# Shaping a nanobody against poxvirus OPG175

OPG175 is a Cu-Zn superoxide dismutase-like protein from the Chordopoxvirinae, and the binder is a 121-residue nanobody. Nothing here is measured: structures and binding effects alike are computed predictions.

Target sequence: MAVCIIDHDNIRGVIYFEPVHGKDKVLGSVIGLKSGTYSLIIHRYGDISQGCDSIGSPEIFIGNIFVNRYGVAYVYLDTDVNISTIIGKALSISKNDQRLACGVIGISYINEKIIHFLTINENGV

Starting nanobody: QVQLVESGGALVQPGGSLRLSCAASGFTISNGYMRWYRQAPGKEREWVAGILIILDLTSYEDSVKGRFTISRDDARNTVYLQMNSLKPEDTAVYYCAKPPKPYSDDPNEYWGQGTQVTVSS

Here is the predicted structure of the unmutated complex.
Amino acid sequence: MAVCIIDHDNIRGVIYFEPVHGKDKVLGSVIGLKSGTYSLIIHRYGDISQGCDSIGSPEIFIGNIFVNRYGVAYVYLDTDVNISTIIGKALSISKNDQRLACGVIGISYINEKIIHFLTINENGV
Amino acid sequence: QVQLVESGGALVQPGGSLRLSCAASGFTISNGYMRWYRQAPGKEREWVAGILIILDLTSYEDSVKGRFTISRDDARNTVYLQMNSLKPEDTAVYYCAKPPKPYSDDPNEYWGQGTQVTVSS
């Protein structure tokens, strides 16, 4: 399982990549964004030394996330991405070709309480 | 029954500090997203700060960043807003709010009655 922590200006988030039989899941939350639609994109480098300017070219479009009128996105997406291949790369939150926030994808320990919460209370049953 | 009760509003001089409290009942805040708003006279209500508690994520409106801190006490089921370096522009009624959960049968947004903060010399 992988995790990306977003801590960029006022934009804060935690995004998990959960391996599942069938399609893998992308789940988490992001706060501090204006309402609207944003893209989750994996980039070539996990280099945030110059913020989101150093993460390199977009490689994988994960999907869209929707920020509601309260400034929160509850993320729940299917993905075909091979989780082992994205460790050490960057994830961006982007809109209109602008990278608004980004973070490095790392190996996650399993926190079943958090995953259970993100599965049941934010995105479905 | 969901209730939110704000307290801690006062008259304070510029440069001063206050801590507002939002005591919640009828739900457990530890699984929620809680927000502070403010409304100055003649203005629209504006968002100030938010906390998504289980993930420990906090975010702030630009004009308060670095001066205000949102926090919680899960045992007391209470959210706080620590306000430092207060300015006359911070004068407003402050409200805490519980937005609706996504995919919930309860579409309601809950608000407290507000607490007055006045920053004046």

The site on the target spans strands carrying V14, S29, I31, V72 and Y74, loops around N10 and Y70, and a helix bearing F117 that leads into the C-terminal tail. The nanobody meets it with its three binding loops, CDR1 to CDR3, and some framework. Numbering is sequential along each chain, with no antibody scheme, and residues belong to the binder unless marked as the target's.

## The strands and the helix

What would you expect from L55→F and T58→M in CDR2? Expect weaker binding than the starting design, likely. L55 rests on target S29, while T58 only grazes target R12 and I31. A rigid ring may fit poorly at 55, but the variant has no reliable pose to confirm this.

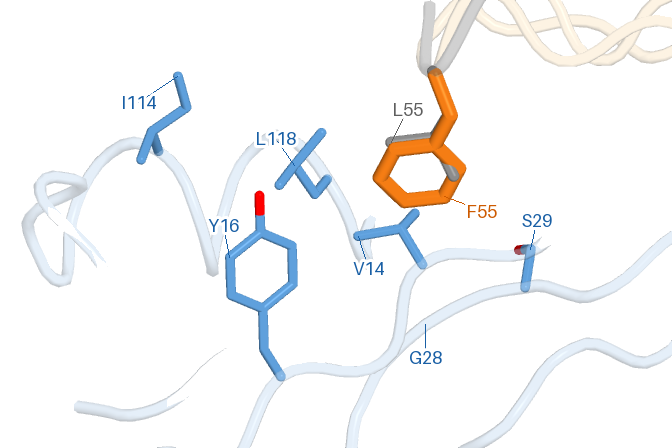
L55→F near target V14, S29 and I114, with the old side chain gray, the new one orange and the target blue. These views use one predicted model apiece and draw its polar contacts as dashes; a bond that most other predictions lack is treated as absent in the text.

Would the nanobody bind better or worse after I54→F and P102→L? Worse, by prediction. I54 in CDR2 lies against target F117, and P102 in CDR3 against target Y74. Added bulk or the loss of proline's stiffness could explain why no clear pose emerges.

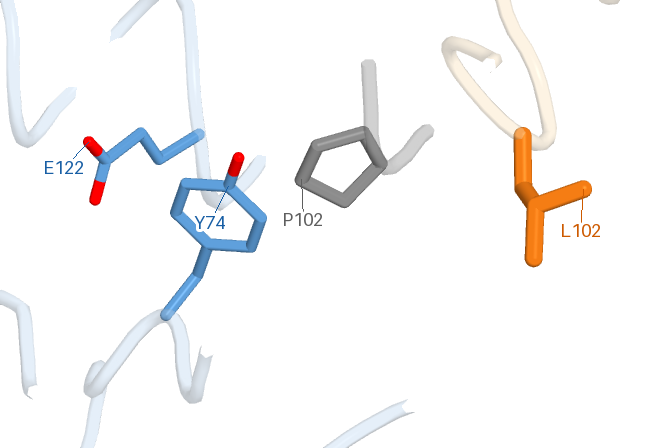
P102→L beside target Y74 and E122, overlaid on the earlier pose.

In your view, do Y33→R, L52→Y and P99→A make the binder stick better? No, modelled binding worsens. Y33 in CDR1 touches target I31, Y70 and V72 and hydrogen-bonds to the backbone of that Y70. L52 also meets target I31, and P99 target Y70. The new pose is uncertain, but arginine plausibly suits this largely nonpolar patch poorly.

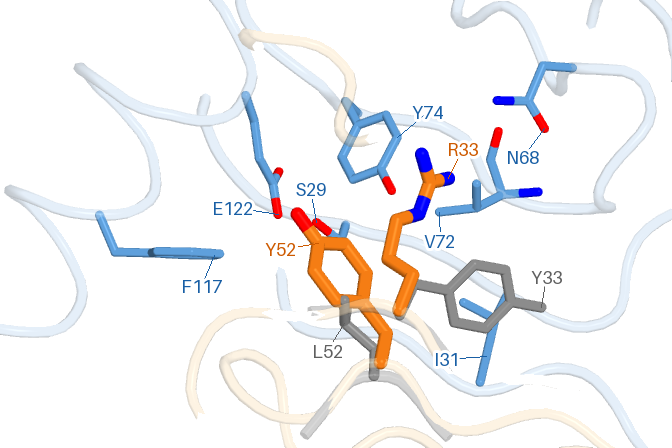
Y33→R and L52→Y near target I31, V72 and F117, overlaid on the earlier pose.

Imagine a variant that differs from the running best only by N31→P, I53→V and Y103→F. How would its affinity compare? It is predicted to be lower. N31 in CDR1 contacts target F117, Y103 in CDR3 lies along target E122 and N123, and I53 has no steady partner. Proline might distort CDR1, though no dependable pose shows it.

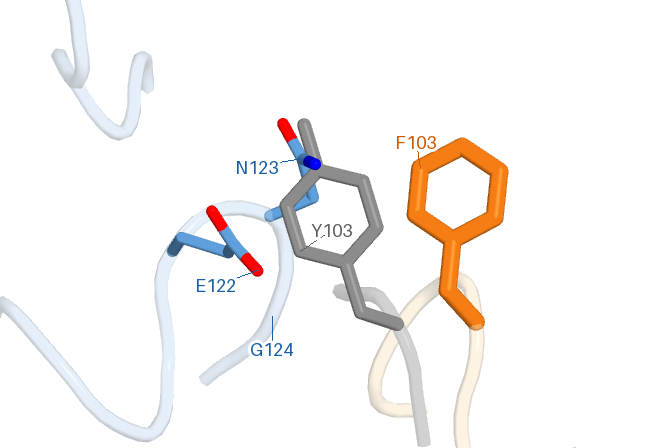
Y103→F beside target E122, N123 and G124.

Does pairing N31→S with I54→V improve binding? No, computed binding is worse. Both original side chains lean on target F117, and both replacements are shorter. They may cover that ring less well, although their placement is unresolved.

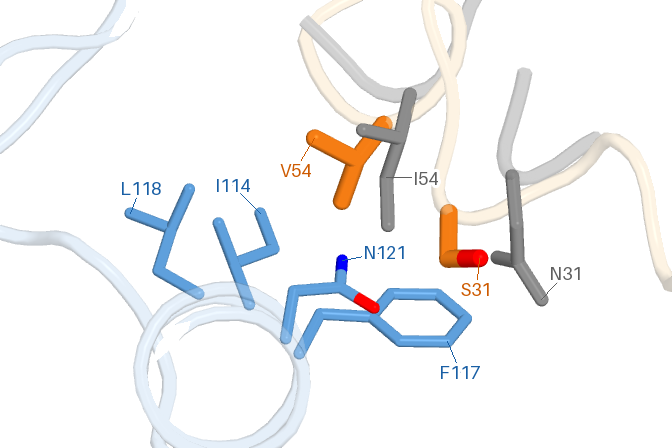
I54→V and N31→S near target I114, F117 and L118.

Are Y33→P and G50→L deleterious to binding? Yes, the prediction says so. Proline removes Y33's ring and hydroxyl, while leucine adds bulk where G50 just brushes target I31. Either might account for the lack of a settled pose.

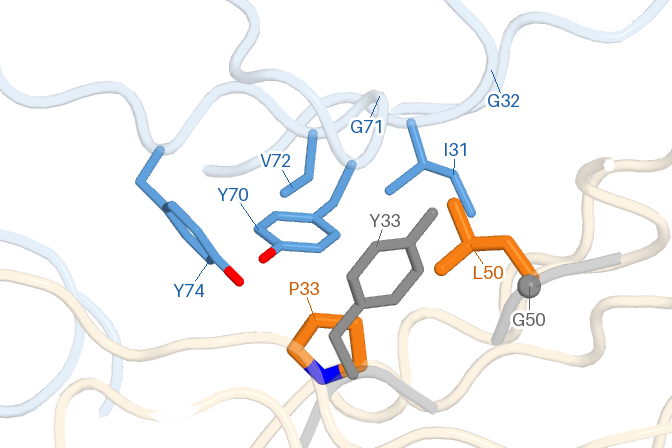
Y33→P and G50→L near target I31, Y70 and V72, overlaid on the earlier pose.

## Around the target's Y70 loop

What would you expect from N31→T with P100→K? Expect weaker binding, probably. N31 adjoins target F117, and P100 in CDR3 sits against target Y70. Proline rings often pack well on aromatics, so a flexible, charged lysine may be a poor substitute, but the new contacts are unknown.

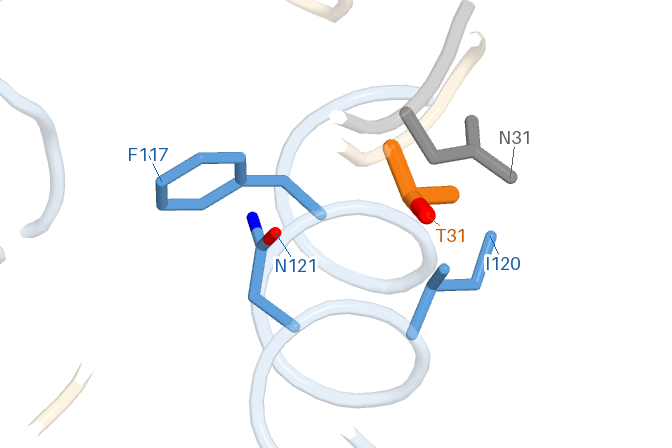
N31→T near target F117, I120 and N121.

Would binding be better or worse after R35→E and E109→W? Worse, in the model. R35 in CDR1 and E109 in CDR3 each touch and hydrogen-bond to target Y70, the arginine through that residue's backbone. E109 also forms a salt bridge with target R69, which tryptophan cannot reproduce. No trustworthy pose results.

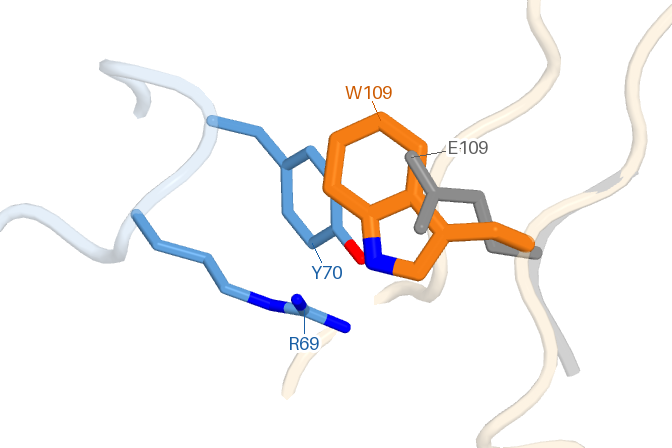
E109→W beside target R69 and Y70, overlaid on the earlier pose.

Do you think N31→L and R35→W tighten the grip? No, they are predicted to loosen it. Polar neighbors of target F117 and Y70 become hydrophobic, yet the variant finds no convincing placement. Tryptophan's broad ring may be the wrong shape for position 35.

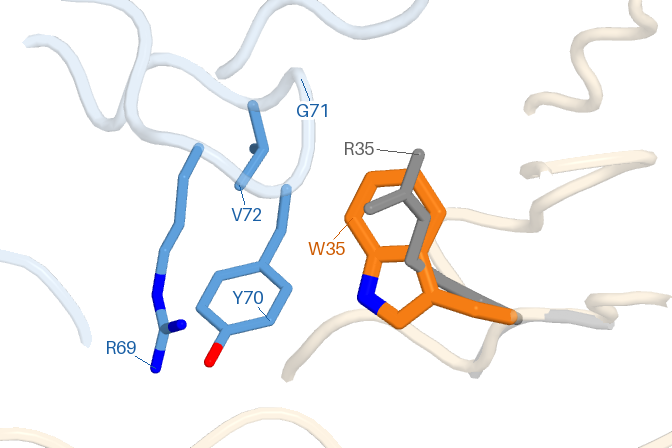
R35→W near target R69, Y70 and V72, overlaid on the earlier pose.

Picture the running best with N31→D, Y103→F and N108→S. How would affinity compare? Computed affinity is lower. N108 has no stable target contact, and position 103, by the target's tail, loses only a hydroxyl. A negative charge beside target F117 is one possible cause, but the pose is too uncertain to tell.

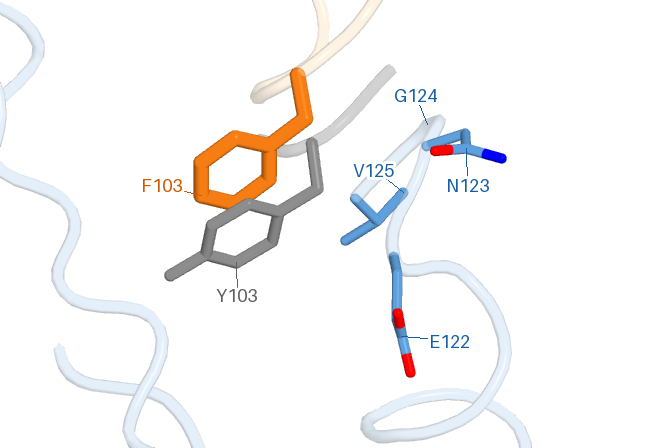
Y103→F alongside target E122 through V125.

Does combining R35→W, I54→Y and K101→N improve binding? No, predicted binding falls. Large rings replace the side chains meeting target Y70 and F117, while K101 only skims target N121. Crowding could be responsible, though the new arrangement is undetermined.

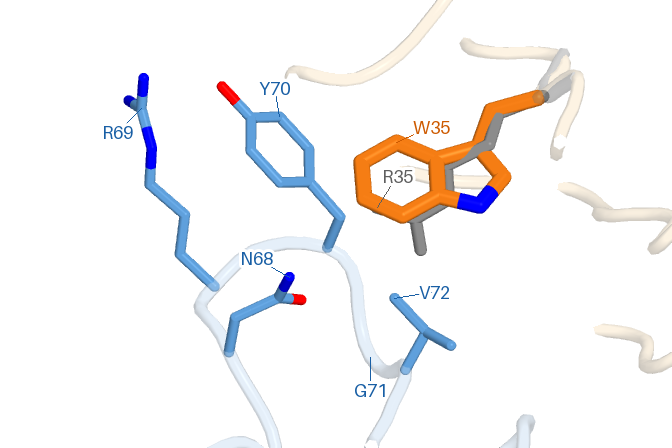
R35→W near target N68 through V72, overlaid on the earlier pose.

Are R35→L, P99→E and E109→F harmful to binding? Yes, as modelled. All three original residues touch target Y70. The variant has no firm pose, perhaps because it gives up the salt bridge to target R69 and puts a charge where proline met the ring.

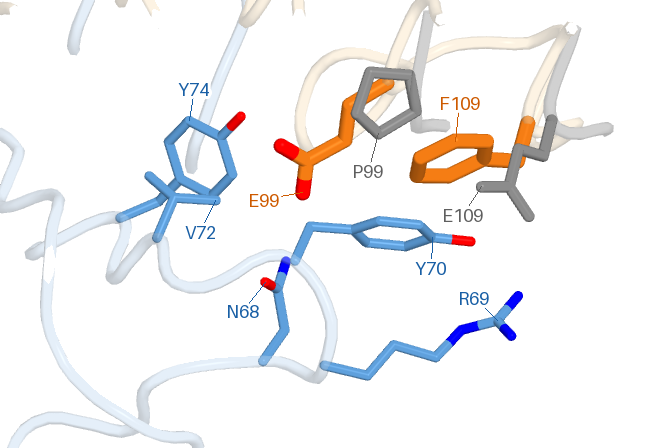
P99→E and E109→F near target R69, Y70 and Y74, overlaid on the earlier pose.

## The tail and the neighboring surface

What would you expect from I54→V, Y103→F and E109→S? Expect weaker binding, so the starting design remains the running best. The changes trim side chains facing the target's helix, tail and Y70 loop, respectively. Serine cannot keep the salt bridge to target R69, but without a reliable pose the cause stays open.

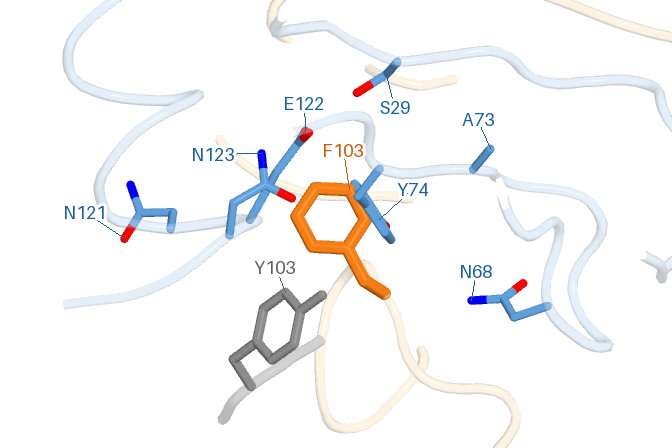
Y103→F with target Y74, N121 and E122, overlaid on the earlier pose.

Would the nanobody bind better or worse after R35→M and Y103→Q? Far better, by prediction, and this becomes the running best. M35 lies against target I31, where arginine had engaged target Y70. Q103 trades tyrosine's packing on target E122 and N123 for a backbone-to-backbone hydrogen bond with target N121.

The pose shifts too. Y33 leaves target Y70 for target S29 and Y74, hydrogen-bonding to the serine, and L52 loses target I31. Uncharged, flexible methionine may suit the nonpolar strand surface, but neither change is tested alone.

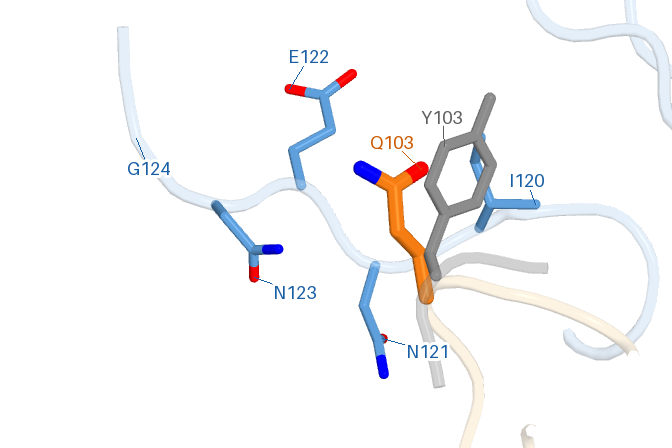
Y103→Q beside target I120 through G124.

Would you say T58→M, P99→A and Q103→Y make this new binder stick better? Yes, modelled binding improves, and all three carry forward. The restored Y103 keeps the backbone bond and adds packing against target I120 and N121, a plausible benefit of its ring. A99 still touches target Y70, whereas M58 loses threonine's backbone hydrogen bond to target R12 and makes only glancing contact.

Elsewhere, M35 gains target Y70, L52 regains target I31 and L57 picks up target V14, while Y33 releases target S29 and Y74. Both T58→M and P99→A appeared in weaker variants, so a poor combination need not condemn each member.

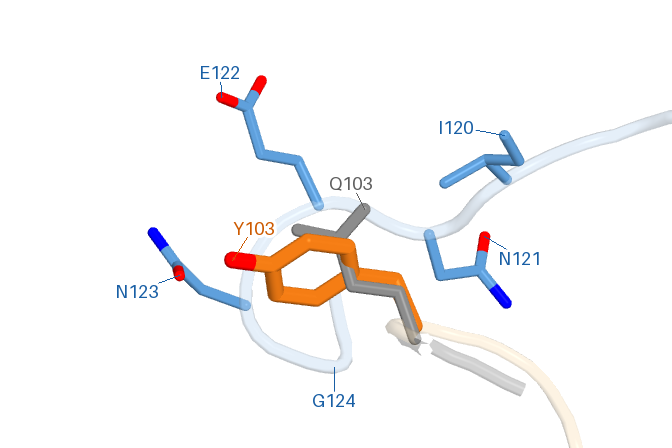
Q103→Y beside target I120, N121 and E122.

Imagine the running best altered only by L52→V, L57→E and S59→D. How would its affinity compare? It is predicted to be far lower, and the changes are dropped. L52 touches target I31 and F117, L57 spans target R12, G13, V14 and I31, and S59 hydrogen-bonds to the backbone of target N10. No clear pose survives. Burying acids against this mostly nonpolar surface probably costs more than target R12 could repay, and valine may fall short of its partners.

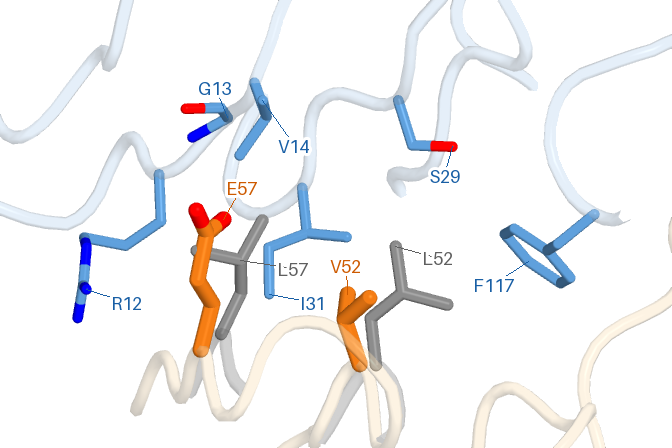
L57→E and L52→V near target R12, V14, I31 and F117, overlaid on the earlier pose.

Do M35→L and Y103→F improve binding? Yes, computed binding improves, giving a new running best. L35 only brushes target Y70, where methionine packed against it, but framework Y37 now meets that ring. F103 keeps the backbone bond to target N121, and its packing moves from target I120 and N121 to target G124. The gain may come from this repacking. L35 and F103 each appeared in weaker variants, which suggests that their value depends on the surrounding changes.

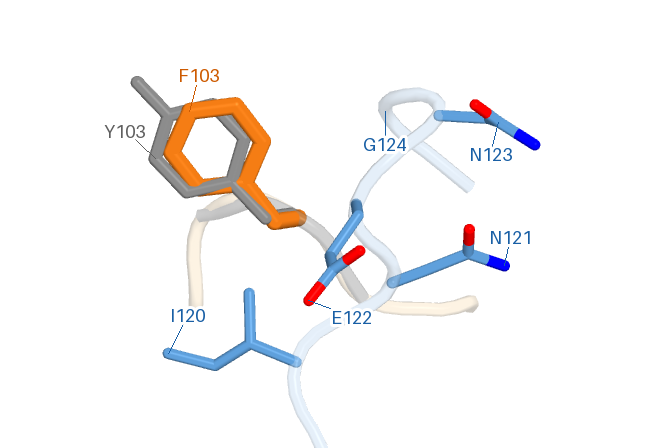
Y103→F beside target I120, N121 and G124.

## The interface as a whole

The best design carries R35→L, T58→M, P99→A and Y103→F. It is predicted to bind far better than the start, with a confidently modelled interface.

Final nanobody: QVQLVESGGALVQPGGSLRLSCAASGFTISNGYMLWYRQAPGKEREWVAGILIILDLMSYEDSVKGRFTISRDDARNTVYLQMNSLKPEDTAVYYCAKAPKPFSDDPNEYWGQGTQVTVSS

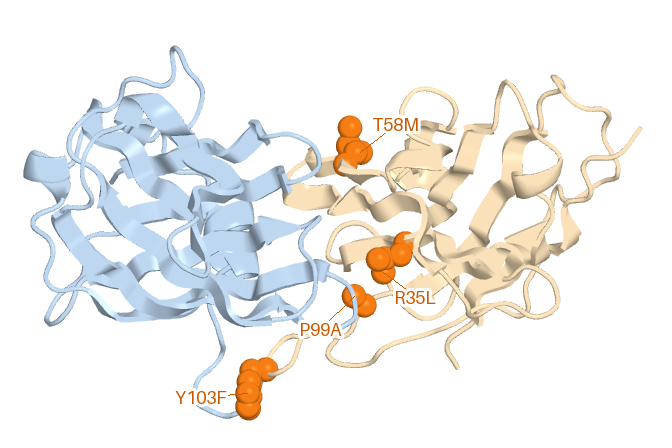
The final complex, with the target pale blue, the binder pale orange and side chains that differ from the start as orange spheres.

The predictions favor hydrophobic cover for the target's strands and helix. Y33, L52 and L57 gather around target I31, while I54 and L55 meet target I114, and L52, I54 and K101 lie against target F117. Polar S59, D62 and K65, along with the backbone of Y60, hydrogen-bond to target N10.

Target Y70 is best served by rings and compact nonpolar groups, here Y37, A99, P100 and W111, plus a hydrogen bond from E109. The favored designs have leucine or methionine at 35 and a backbone bond from 103 to target N121, with an aromatic side chain at 103 in the best two.

The predictions discourage acids at 57 and 59, tryptophan or glutamate at 35, and replacing N31, Y33, I54 or E109. Each caution comes from changes made in combination, so it applies most firmly to the combinations tried.